A surface that mixes exposed aromatic rings with charged side chains poses a chemical problem: a binder must cover the rings without cutting the charges off from water or a partner. The site studied here, formed by strands and loops of a lipocalin-like domain-containing protein from Flavobacterium, was such a surface. All structures and outcomes below came from model predictions, and none from experiment.

Target sequence: MKKTFFIIIHCLLANFLFCQEVESVYKFKKVKKQTYKNSKTSYFEKELDSLVLYKNGEFYRQMSYVQFDNFGFEEQKGEWRIENGILYLNIISKKEDFEKENWIKYTGEIKYLIKRKKVIPIESFNTYATRNLKLVE

Starting design, an 87-residue minibinder: QVNVDDADSITDDQLDIIVSAVLPPRLEKEYGEPVDIDDVDIELLNVEDVPEGGNYPPNSLVLEYTYDGVTRYAVLSKKVLRFLLSD

Predicted complex (target, then binder):
């Protein structure tokens, strides 16, 4: 009885750790430094759209940008699946820009067409998905 | 990880990056022409240090900037700052 209970607990812990493993990562990153015309002053543009797919069927997505006067940072999580060459993201919660710790319930969807080394956004609901994301080896 | 916990955590080099990203677009919109940021007085503040009348989110820093005798404030989320300052 003790051995069986001990084995079950270790198997549960191992399964929990396995569920945290990464299946794949896709990213879009842009960094651009520009100089104002007729000025020595430059300005900085940066964008990241980063998607982590976990082996347990969960995902984490970060969409962040500094683009001219438009700044943002959003985190999303939920569930992913693949059917007929389409990657589906079902957004279940998000963390807003100025929010440090709290995830709020949120409903959104993204569909990506899967290619060999990238995913291409084809449809989204209640969120932005405008960038092709490259597979990170 | 980049430390942006408070205004004192931001180095001079990091502040230069922040100012260069934030101020040129804002000043061009405000004045209708490009502004030389060397002519702008700046200070990075914690939200609790912003003069009376500010109601800023707690997970932010505030860039105070003065140009042509006018003082303005840009609220910056700490998440955006960490993103901007990261490699």
């Amino acid at each position: 009885m003790k051995k069986t209970f001990f084995i079950i607990i270790h198997c549960l812990l191992a399964n929990f750790l396995f569920c945290q493993e990464v299946e794949s990562v896709y990213k879009f990153k842009k960094v651009k430094k520009q100089t104002y015309k007729n000025s020595k002053t430059s300005y900085f543009e940066k964008e990241l759209d980063s998607l982590v797919l976990y082996k347990n069927g969960e995902f984490y997505r970060q969409m962040s940008y500094v683009q001219f006067d438009n700044f943002g940072f959003e985190e999303q999580k939920g569930e992913w699946r693949i059917e007929n060459g389409i990657l589906y993201l079902n957004i279940i919660s998000k963390k807003e820009d100025f929010e440090k710790e709290n995830w709020i319930k949120y409903t959104g969807e993204i569909k990506y067409l899967i290619k060999r080394k990238k995913v291409i956004p084809i449809e989204s609901f209640n969120t932005y998905a405008t960038r092709n994301l490259k597979l990170v080896e | 990880q980049v430390n942006v916990d408070d205004a004192d955590s931001i180095t001079d080099d990091q502040l230069d990056i922040i100012v260069s990203a934030v101020l040129p677009p804002r000043l061009e919109k405000e004045y209708g022409e490009p502004v030389d940021i060397d002519d702008v007085d700046i200070e990075l503040l914690n939200v609790e240090d912003v003069p009376e009348g500010g109601n800023y989110p707690p997970n932010s820093l505030v860039l105070e900037y003065t140009y042509d005798g006018v003082t303005r404030y840009a609220v910056l989320s700490k998440k955006v700052l960490r993103f901007l300052l990261s490699d």

The starting design was the first baseline. Its first helix lay against the target's Tyr36, Tyr43, Phe68 and Phe71, its second helix against Val66, Phe71 and Phe73, and its second and third strands against Phe98. Every mutation was made in the binder, and each mutant was compared with the baseline, meaning the best design so far.

Leucine in place of Val35 was predicted to be tolerated, with no real change in rank. This loop valine had only grazed the target's Thr41, and leucine found no lasting contact. The binder's Pro24 left the target's Thr41 and its Pro34 left Tyr36, at no evident cost. The baseline stood.

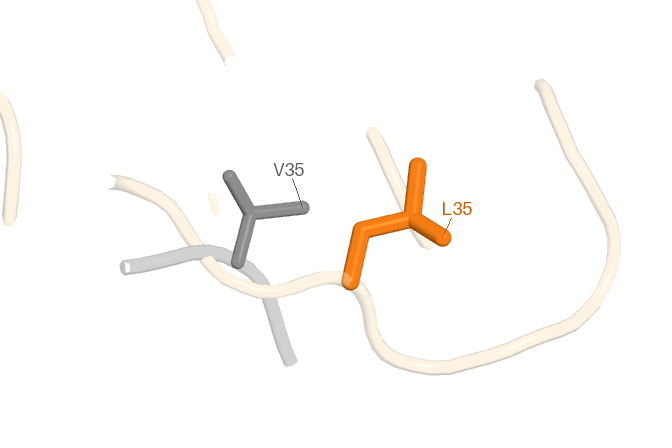
Leucine in place of Val35, with no target residue near enough to draw; close-ups show old side chains in gray, new ones in orange and target residues in blue. Each close-up shows one of several predicted models, with close polar atoms joined by dashes; the text counts only contacts that most of the models share.

With alanine in place of Ser77, predicted binding was much weaker. The serine, on the third strand, had hydrogen-bonded to the target's Asp97 and rested against Asp97 and Phe98. The mutant could not be placed reliably. Alanine lacks the hydroxyl, so losing that bond was a plausible cause.

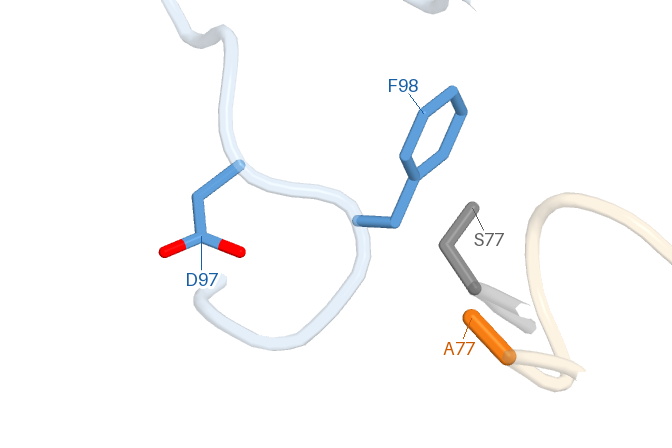
Alanine in place of Ser77, with the target's Asp97 and Phe98.

Glutamate in place of Asn59 ranked lower. The loop asparagine had touched the target's Phe98 and Lys100, whereas glutamate kept only Lys100 and formed no salt bridge with it. The binder's Pro34 and Ile37 also lost their contacts. A carboxylate may have been a poorer neighbour for the ring than a neutral amide.

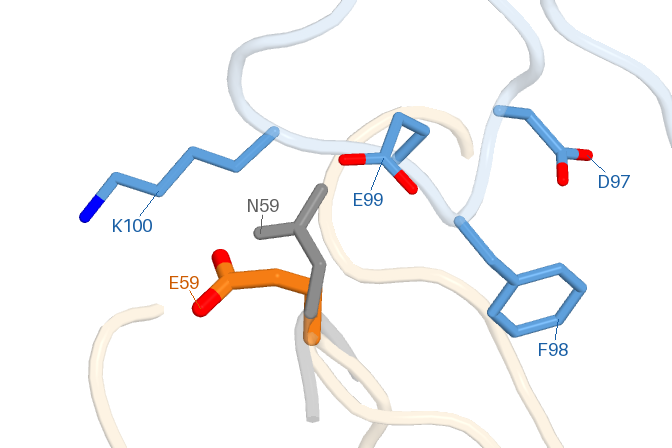
Glutamate in place of Asn59, with the target's Asp97, Phe98, Glu99 and Lys100.

A mutant with arginine in place of Ile17, phenylalanine in place of Glu28 and leucine in place of Val80 was predicted to bind far worse. Ile17 had no stable partner, Glu28 had leaned on the target's Tyr36, and Val80, in the second helix, had sat against the target's Phe71 and Gly72. No dependable pose emerged, and the loss could not be assigned to any one mutation.

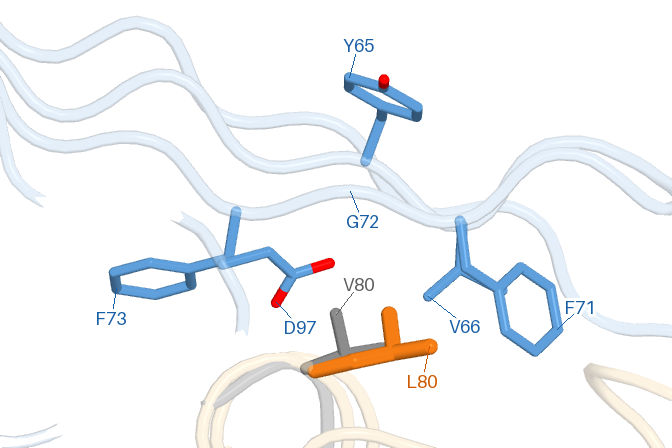
Leucine in place of Val80, overlaid on the baseline pose, with target residues including Val66, Phe71, Gly72 and Phe73.

The modelled interface deteriorated with tryptophan in place of Glu28. From the first helix, the indole kept the contact with the target's Tyr36 and reached Phe68, and backbone hydrogen bonds formed to the target's Phe44 and Thr41. However, the binder's Val22, Ile37 and Pro57 lost their packing, and its Lys79 drew near the like-charged Lys95 of the target. The bulky ring may have shifted the whole binder.

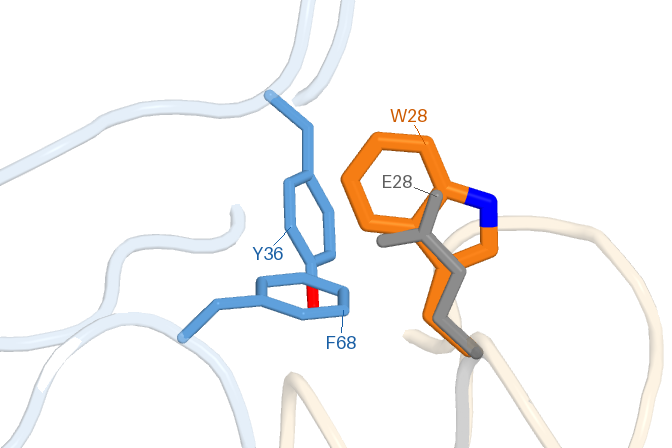
Tryptophan in place of Glu28, with the old binder overlaid on the new pose and the target's Tyr36 and Phe68 drawn.

Alanine in place of Pro24 left predicted binding about the same. This first-helix proline had touched the target's Tyr36, Thr41 and Tyr43, and alanine retained only Tyr43. Meanwhile the binder's Ile17 reached the target's Phe44 and its Ser20 hydrogen-bonded to Ser42, while its Asn59 left Lys100. Gains and losses seemed to cancel, and the mutation was not kept.

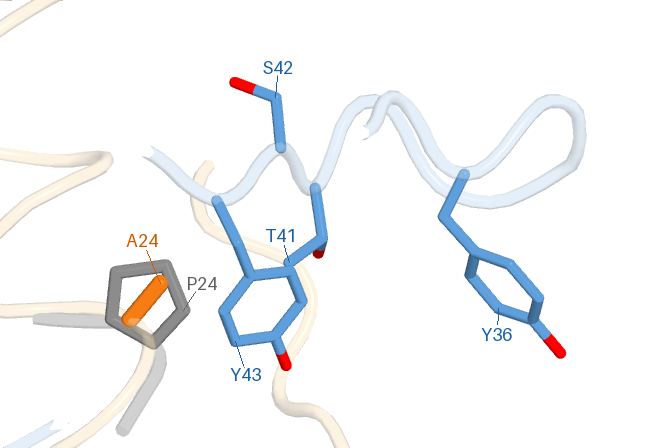
Alanine in place of Pro24, with the target's Tyr36, Thr41, Ser42 and Tyr43.

Methionine in place of Val22, histidine in place of Asn59 and asparagine in place of Ser60 were together predicted to be severely damaging. Val22 had rested on the target's Phe71, and the other two on its Phe98. All three replacements were larger, so crowding was possible, but the pose was too uncertain to show it.

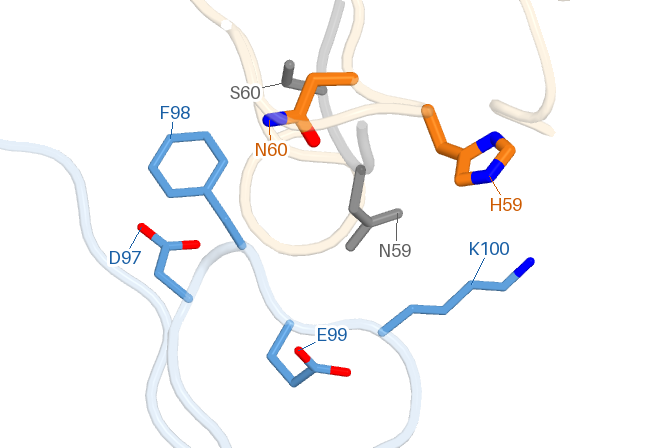
Histidine in place of Asn59 and asparagine in place of Ser60, overlaid on the baseline pose, with the target's Asp97 through Lys100.

Aspartate in place of Ser60 ranked far lower. The serine, on the second strand, had lain against the target's Phe98, and the mutant had no trustworthy pose. That ring is flanked in sequence by Asp97 and Glu99, so an added negative charge was probably unwelcome.

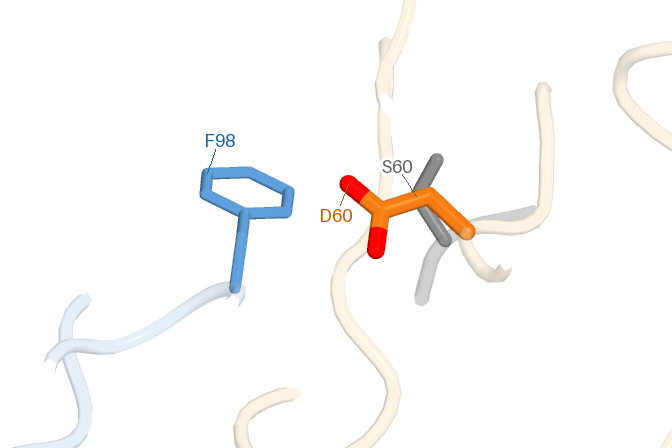
Aspartate in place of Ser60, overlaid on the baseline pose, with the target's Phe98.

Predicted binding was much weaker with asparagine in place of Ser77, and the complex could not be modelled with confidence. An amide can donate hydrogen bonds, but it is bulkier than a hydroxyl and reaches farther. Together with the alanine result, this suggested that the fit against the target's Asp97 and Phe98 needed both serine's polarity and its size in this baseline.

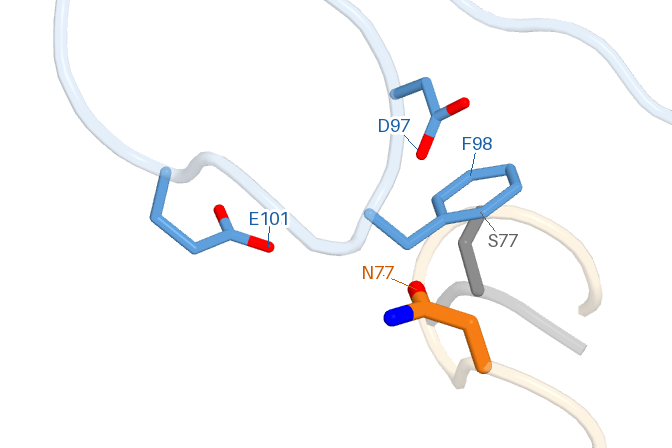
Asparagine in place of Ser77, with the target's Asp97, Phe98 and Glu101.

Valine in place of Pro24, tryptophan in place of Pro25 and glutamate in place of Asp87 gave a mutant predicted to bind worse. The prolines had covered target residues including Tyr36, Tyr43 and Phe68, and the backbone of the terminal Asp87 had hydrogen-bonded to the target's Lys29. Replacing both rigid residues may have reshaped the first helix, though no reliable pose was available to check.

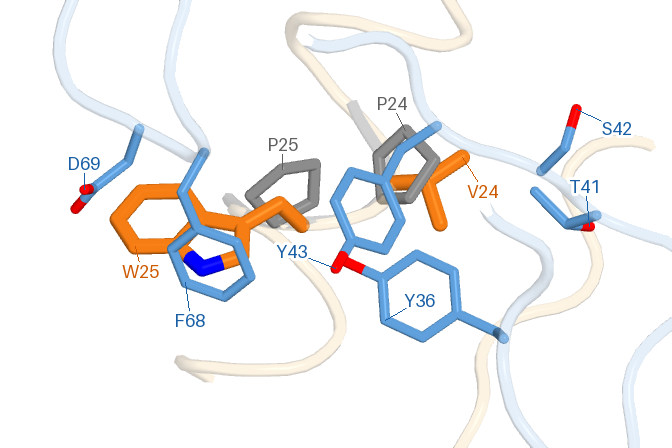
Valine in place of Pro24 and tryptophan in place of Pro25, overlaid on the baseline pose, with target residues including Tyr36, Tyr43, Phe68 and Asp69.

Tryptophan in place of Pro24 was predicted to be damaging. It touched the target's Thr41 but neither of the tyrosines that proline had reached. New contacts formed with the target's Phe44, Tyr43 and Lys40, yet the binder's Val22 came off Phe71. Since alanine had been tolerated, the indole was probably too large for this spot.

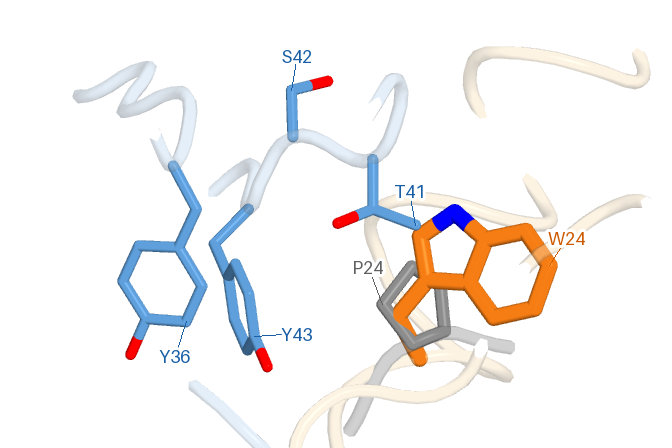
Tryptophan in place of Pro24, with the target's Tyr36, Thr41, Ser42 and Tyr43.

With leucine in place of Ile37, leucine in place of Lys79 and aspartate in place of Ser86, the modelled interface deteriorated sharply, leaving no credible pose. Ile37 had touched the target's Thr41, and the backbone of Ser86 had bonded to its Lys46. Lys79, in the second helix, had packed against the target's Phe73, formed a salt bridge with Glu75 and hydrogen-bonded to the backbone of Glu96 and Glu99. Leucine can make none of those polar bonds, which made it the likeliest cause, although it was not tested alone.

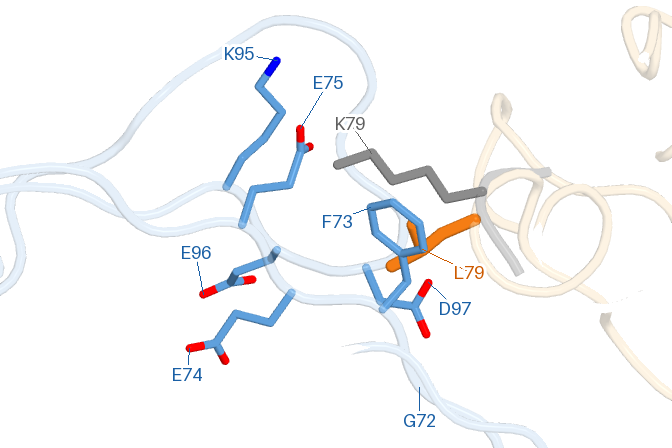
Leucine in place of Lys79, overlaid on the baseline pose, with target residues including Phe73, Glu75, Lys95, Glu96 and Asp97.

Lysine in place of Asp36, aspartate in place of Asn59 and histidine in place of Ser77 ranked far lower as a set, with no settled pose. Asp36 had only brushed the target's Thr41. The other two mutations echoed earlier losses near the target's Phe98, an acid at binder position 59 and the removal of the hydroxyl at 77, so either could have contributed.

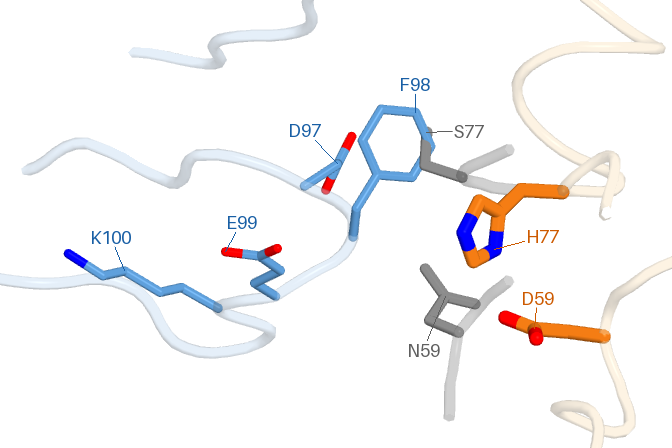
Aspartate in place of Asn59 and histidine in place of Ser77, with the target's Asp97 through Lys100.

With phenylalanine in place of Glu28, isoleucine in place of Leu84 and aspartate in place of Ser86, predicted binding was stronger. Each kept its target partner: phenylalanine on Tyr36, isoleucine on Val66, and the aspartate's backbone bonded to Lys46. The binder's Ala21 gained the target's Phe44, and its Pro34 took over from Ile37 on Thr41. A ring may suit a tyrosine better than a carboxylate does, and an acid may suit a nearby lysine, but the mutations were not separated. This mutant became the baseline.

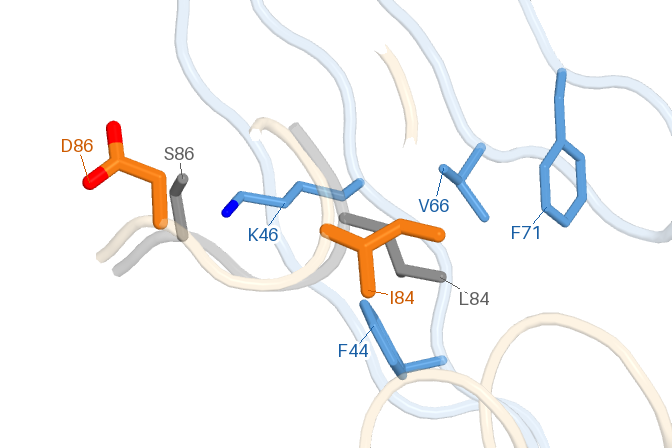
Isoleucine in place of Leu84 and aspartate in place of Ser86, with the target's Phe44, Lys46, Val66 and Phe71.

On that baseline, leucine in place of Val80 was predicted to bind far worse. The valine sat by the target's Phe71, and the mutant could not be positioned with any certainty. The longer side chain may not have fitted the interface as it was then arranged.

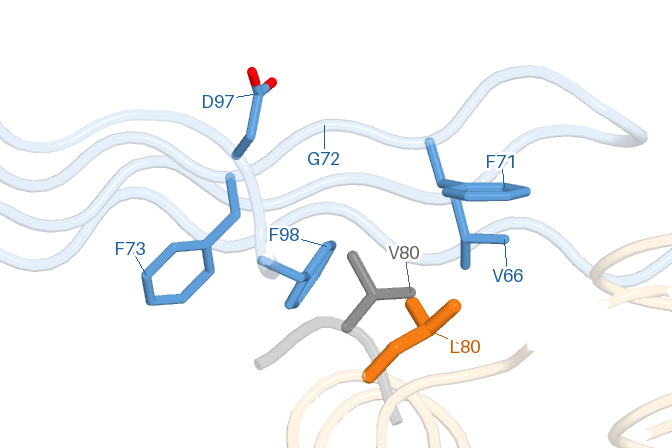
Leucine in place of Val80, with target residues including Val66, Phe71, Phe73 and Phe98.

Valine in place of Phe28, isoleucine in place of Pro57 and histidine in place of Ser77 were jointly predicted to be highly damaging. The mutant gave up the ring on the target's Tyr36 and altered two residues against its Phe98. Without a firm pose these effects could not be untangled, though replacing Ser77 had been costly before.

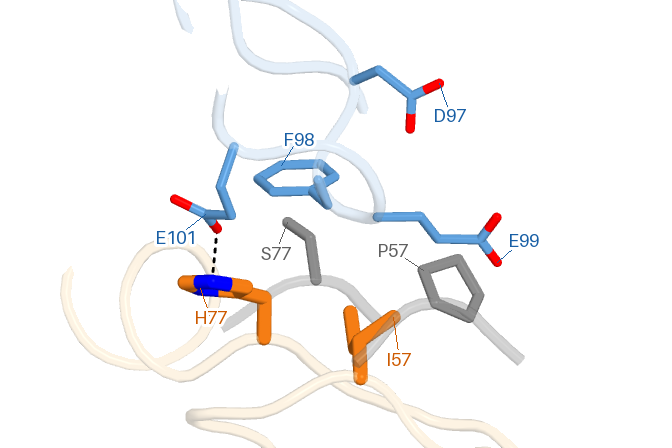
Isoleucine in place of Pro57 and histidine in place of Ser77, with the target's Asp97, Phe98, Glu99 and Glu101.

Alanine in place of Pro24, tried now on the baseline carrying Phe28, was predicted to be advantageous. The proline had packed on the target's Tyr43 and bonded through its backbone to Tyr36, whereas alanine only skimmed the surface. The binder's Ser20 gained packing on the target's Tyr43 and a backbone-to-backbone hydrogen bond with Phe44, and the binder's Lys29 settled against Asp69, while its Pro25, Pro34 and Pro57 lost contacts. Removing the proline ring apparently let the helix reseat, a benefit that depended on the surrounding sequence. This mutant became the baseline.

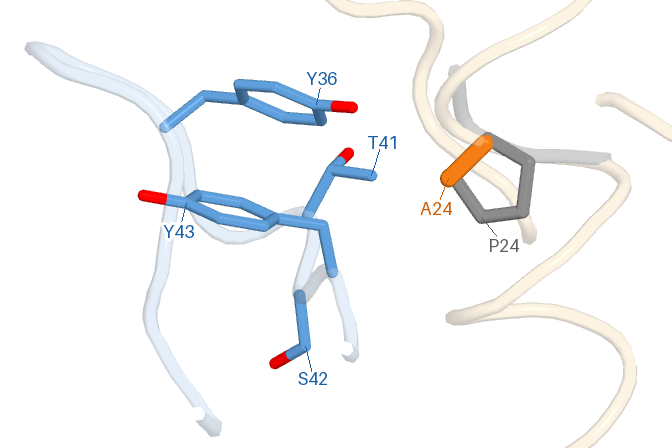
Alanine in place of Pro24, with the target's Tyr36, Thr41, Ser42 and Tyr43.

Serine in place of Gln1, arginine in place of Ser60 and leucine in place of Val80 together ranked higher. Neither residue at position 1 engaged the target. Ser60 no longer had a steady partner, but arginine formed a salt bridge with the target's Glu99. Leucine packed on the target's Phe71 and Phe98, as valine had, and the binder's Ser77 gained contact with Phe98. The salt bridge was a plausible source of the gain, though it was not isolated. Leucine's earlier failure evidently depended on context, in a way the contacts did not explain. All three mutations entered the baseline.

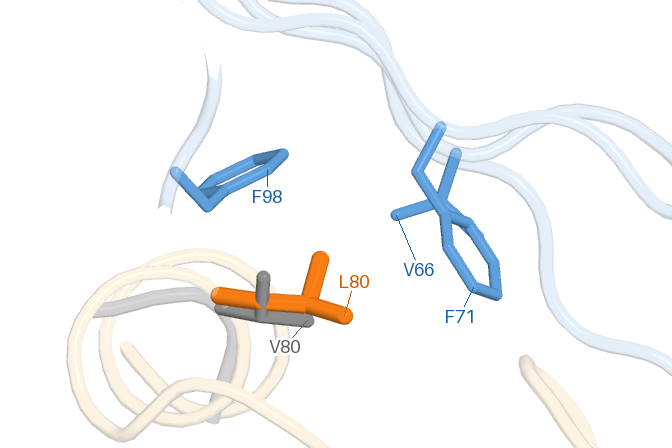
Leucine in place of Val80, with the target's Val66, Phe71 and Phe98.

The modelled interface deteriorated with valine in place of Phe28, asparagine in place of Arg60 and isoleucine in place of Ser77. Valine kept the target's Phe68 but lost Tyr36, asparagine gave up the salt bridge to Glu99, and isoleucine touched Glu99 instead of Phe98. The binder's Ala24 and Pro25 gained some packing, but its Asp38 lost a salt bridge to the target's Lys40 and its Phe83 left Phe98. Any of the three mutations could have been responsible, and none was kept.

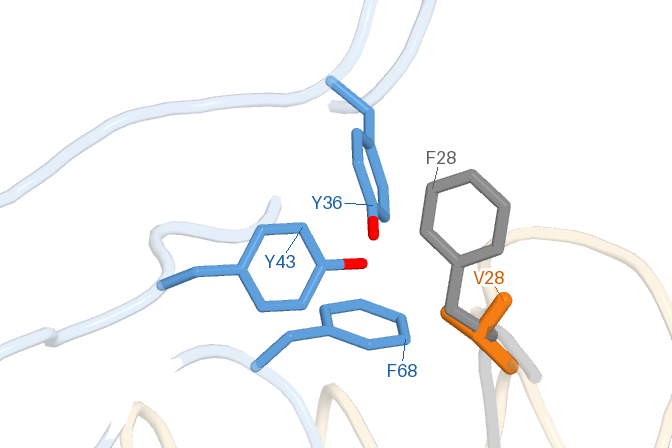
Valine in place of Phe28, with the target's Tyr36, Tyr43 and Phe68.

The best design overall was therefore the baseline carrying Ser1, Ala24, Phe28, Arg60, Leu80, Ile84 and Asp86. It ranked far higher than the starting design, and its interface was predicted with confidence.

Final sequence: SVNVDDADSITDDQLDIIVSAVLAPRLFKEYGEPVDIDDVDIELLNVEDVPEGGNYPPNRLVLEYTYDGVTRYAVLSKKLLRFILDD

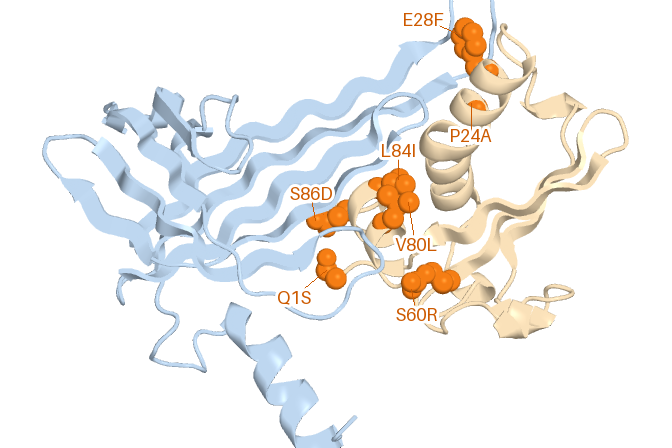
The final complex, with the target in pale blue, the binder in pale orange and side chains that differ from the start as orange spheres.

The predictions favored a binder whose two helices covered the target's exposed rings. On the first helix, Ile17, Ser20 and Ala21 met the target's Phe44, Val22 met Phe71, and Phe28 spanned Tyr36 and Phe68, with a small residue preferred at 24. On the second, hydrophobic Leu80, Phe83 and Ile84 lay over the target's Phe44, Leu48, Val66, Phe71 and Phe98. Phe83 was never varied, so its importance was inferred only from its broad contact.

Around this core, the favored design matched charges. The binder's Lys29, Arg60 and Lys79 paired with the target's Asp69, Glu99 and Glu75 respectively, and the binder's Asp36 and Asp38 paired with the target's Lys40. Beside the target's Phe98, the predictions preferred serine at binder position 77, even though its hydrogen bond to Asp97 did not persist, and a neutral asparagine at 59. They disfavored tryptophan at 24 or 28, acids at 59 or 60, every replacement tried for Ser77 and, less certainly, loss of the charge at 79. Alanine at 24 and leucine at 80 both fared differently as the rest of the binder changed, so a verdict on one baseline could not be assumed for another.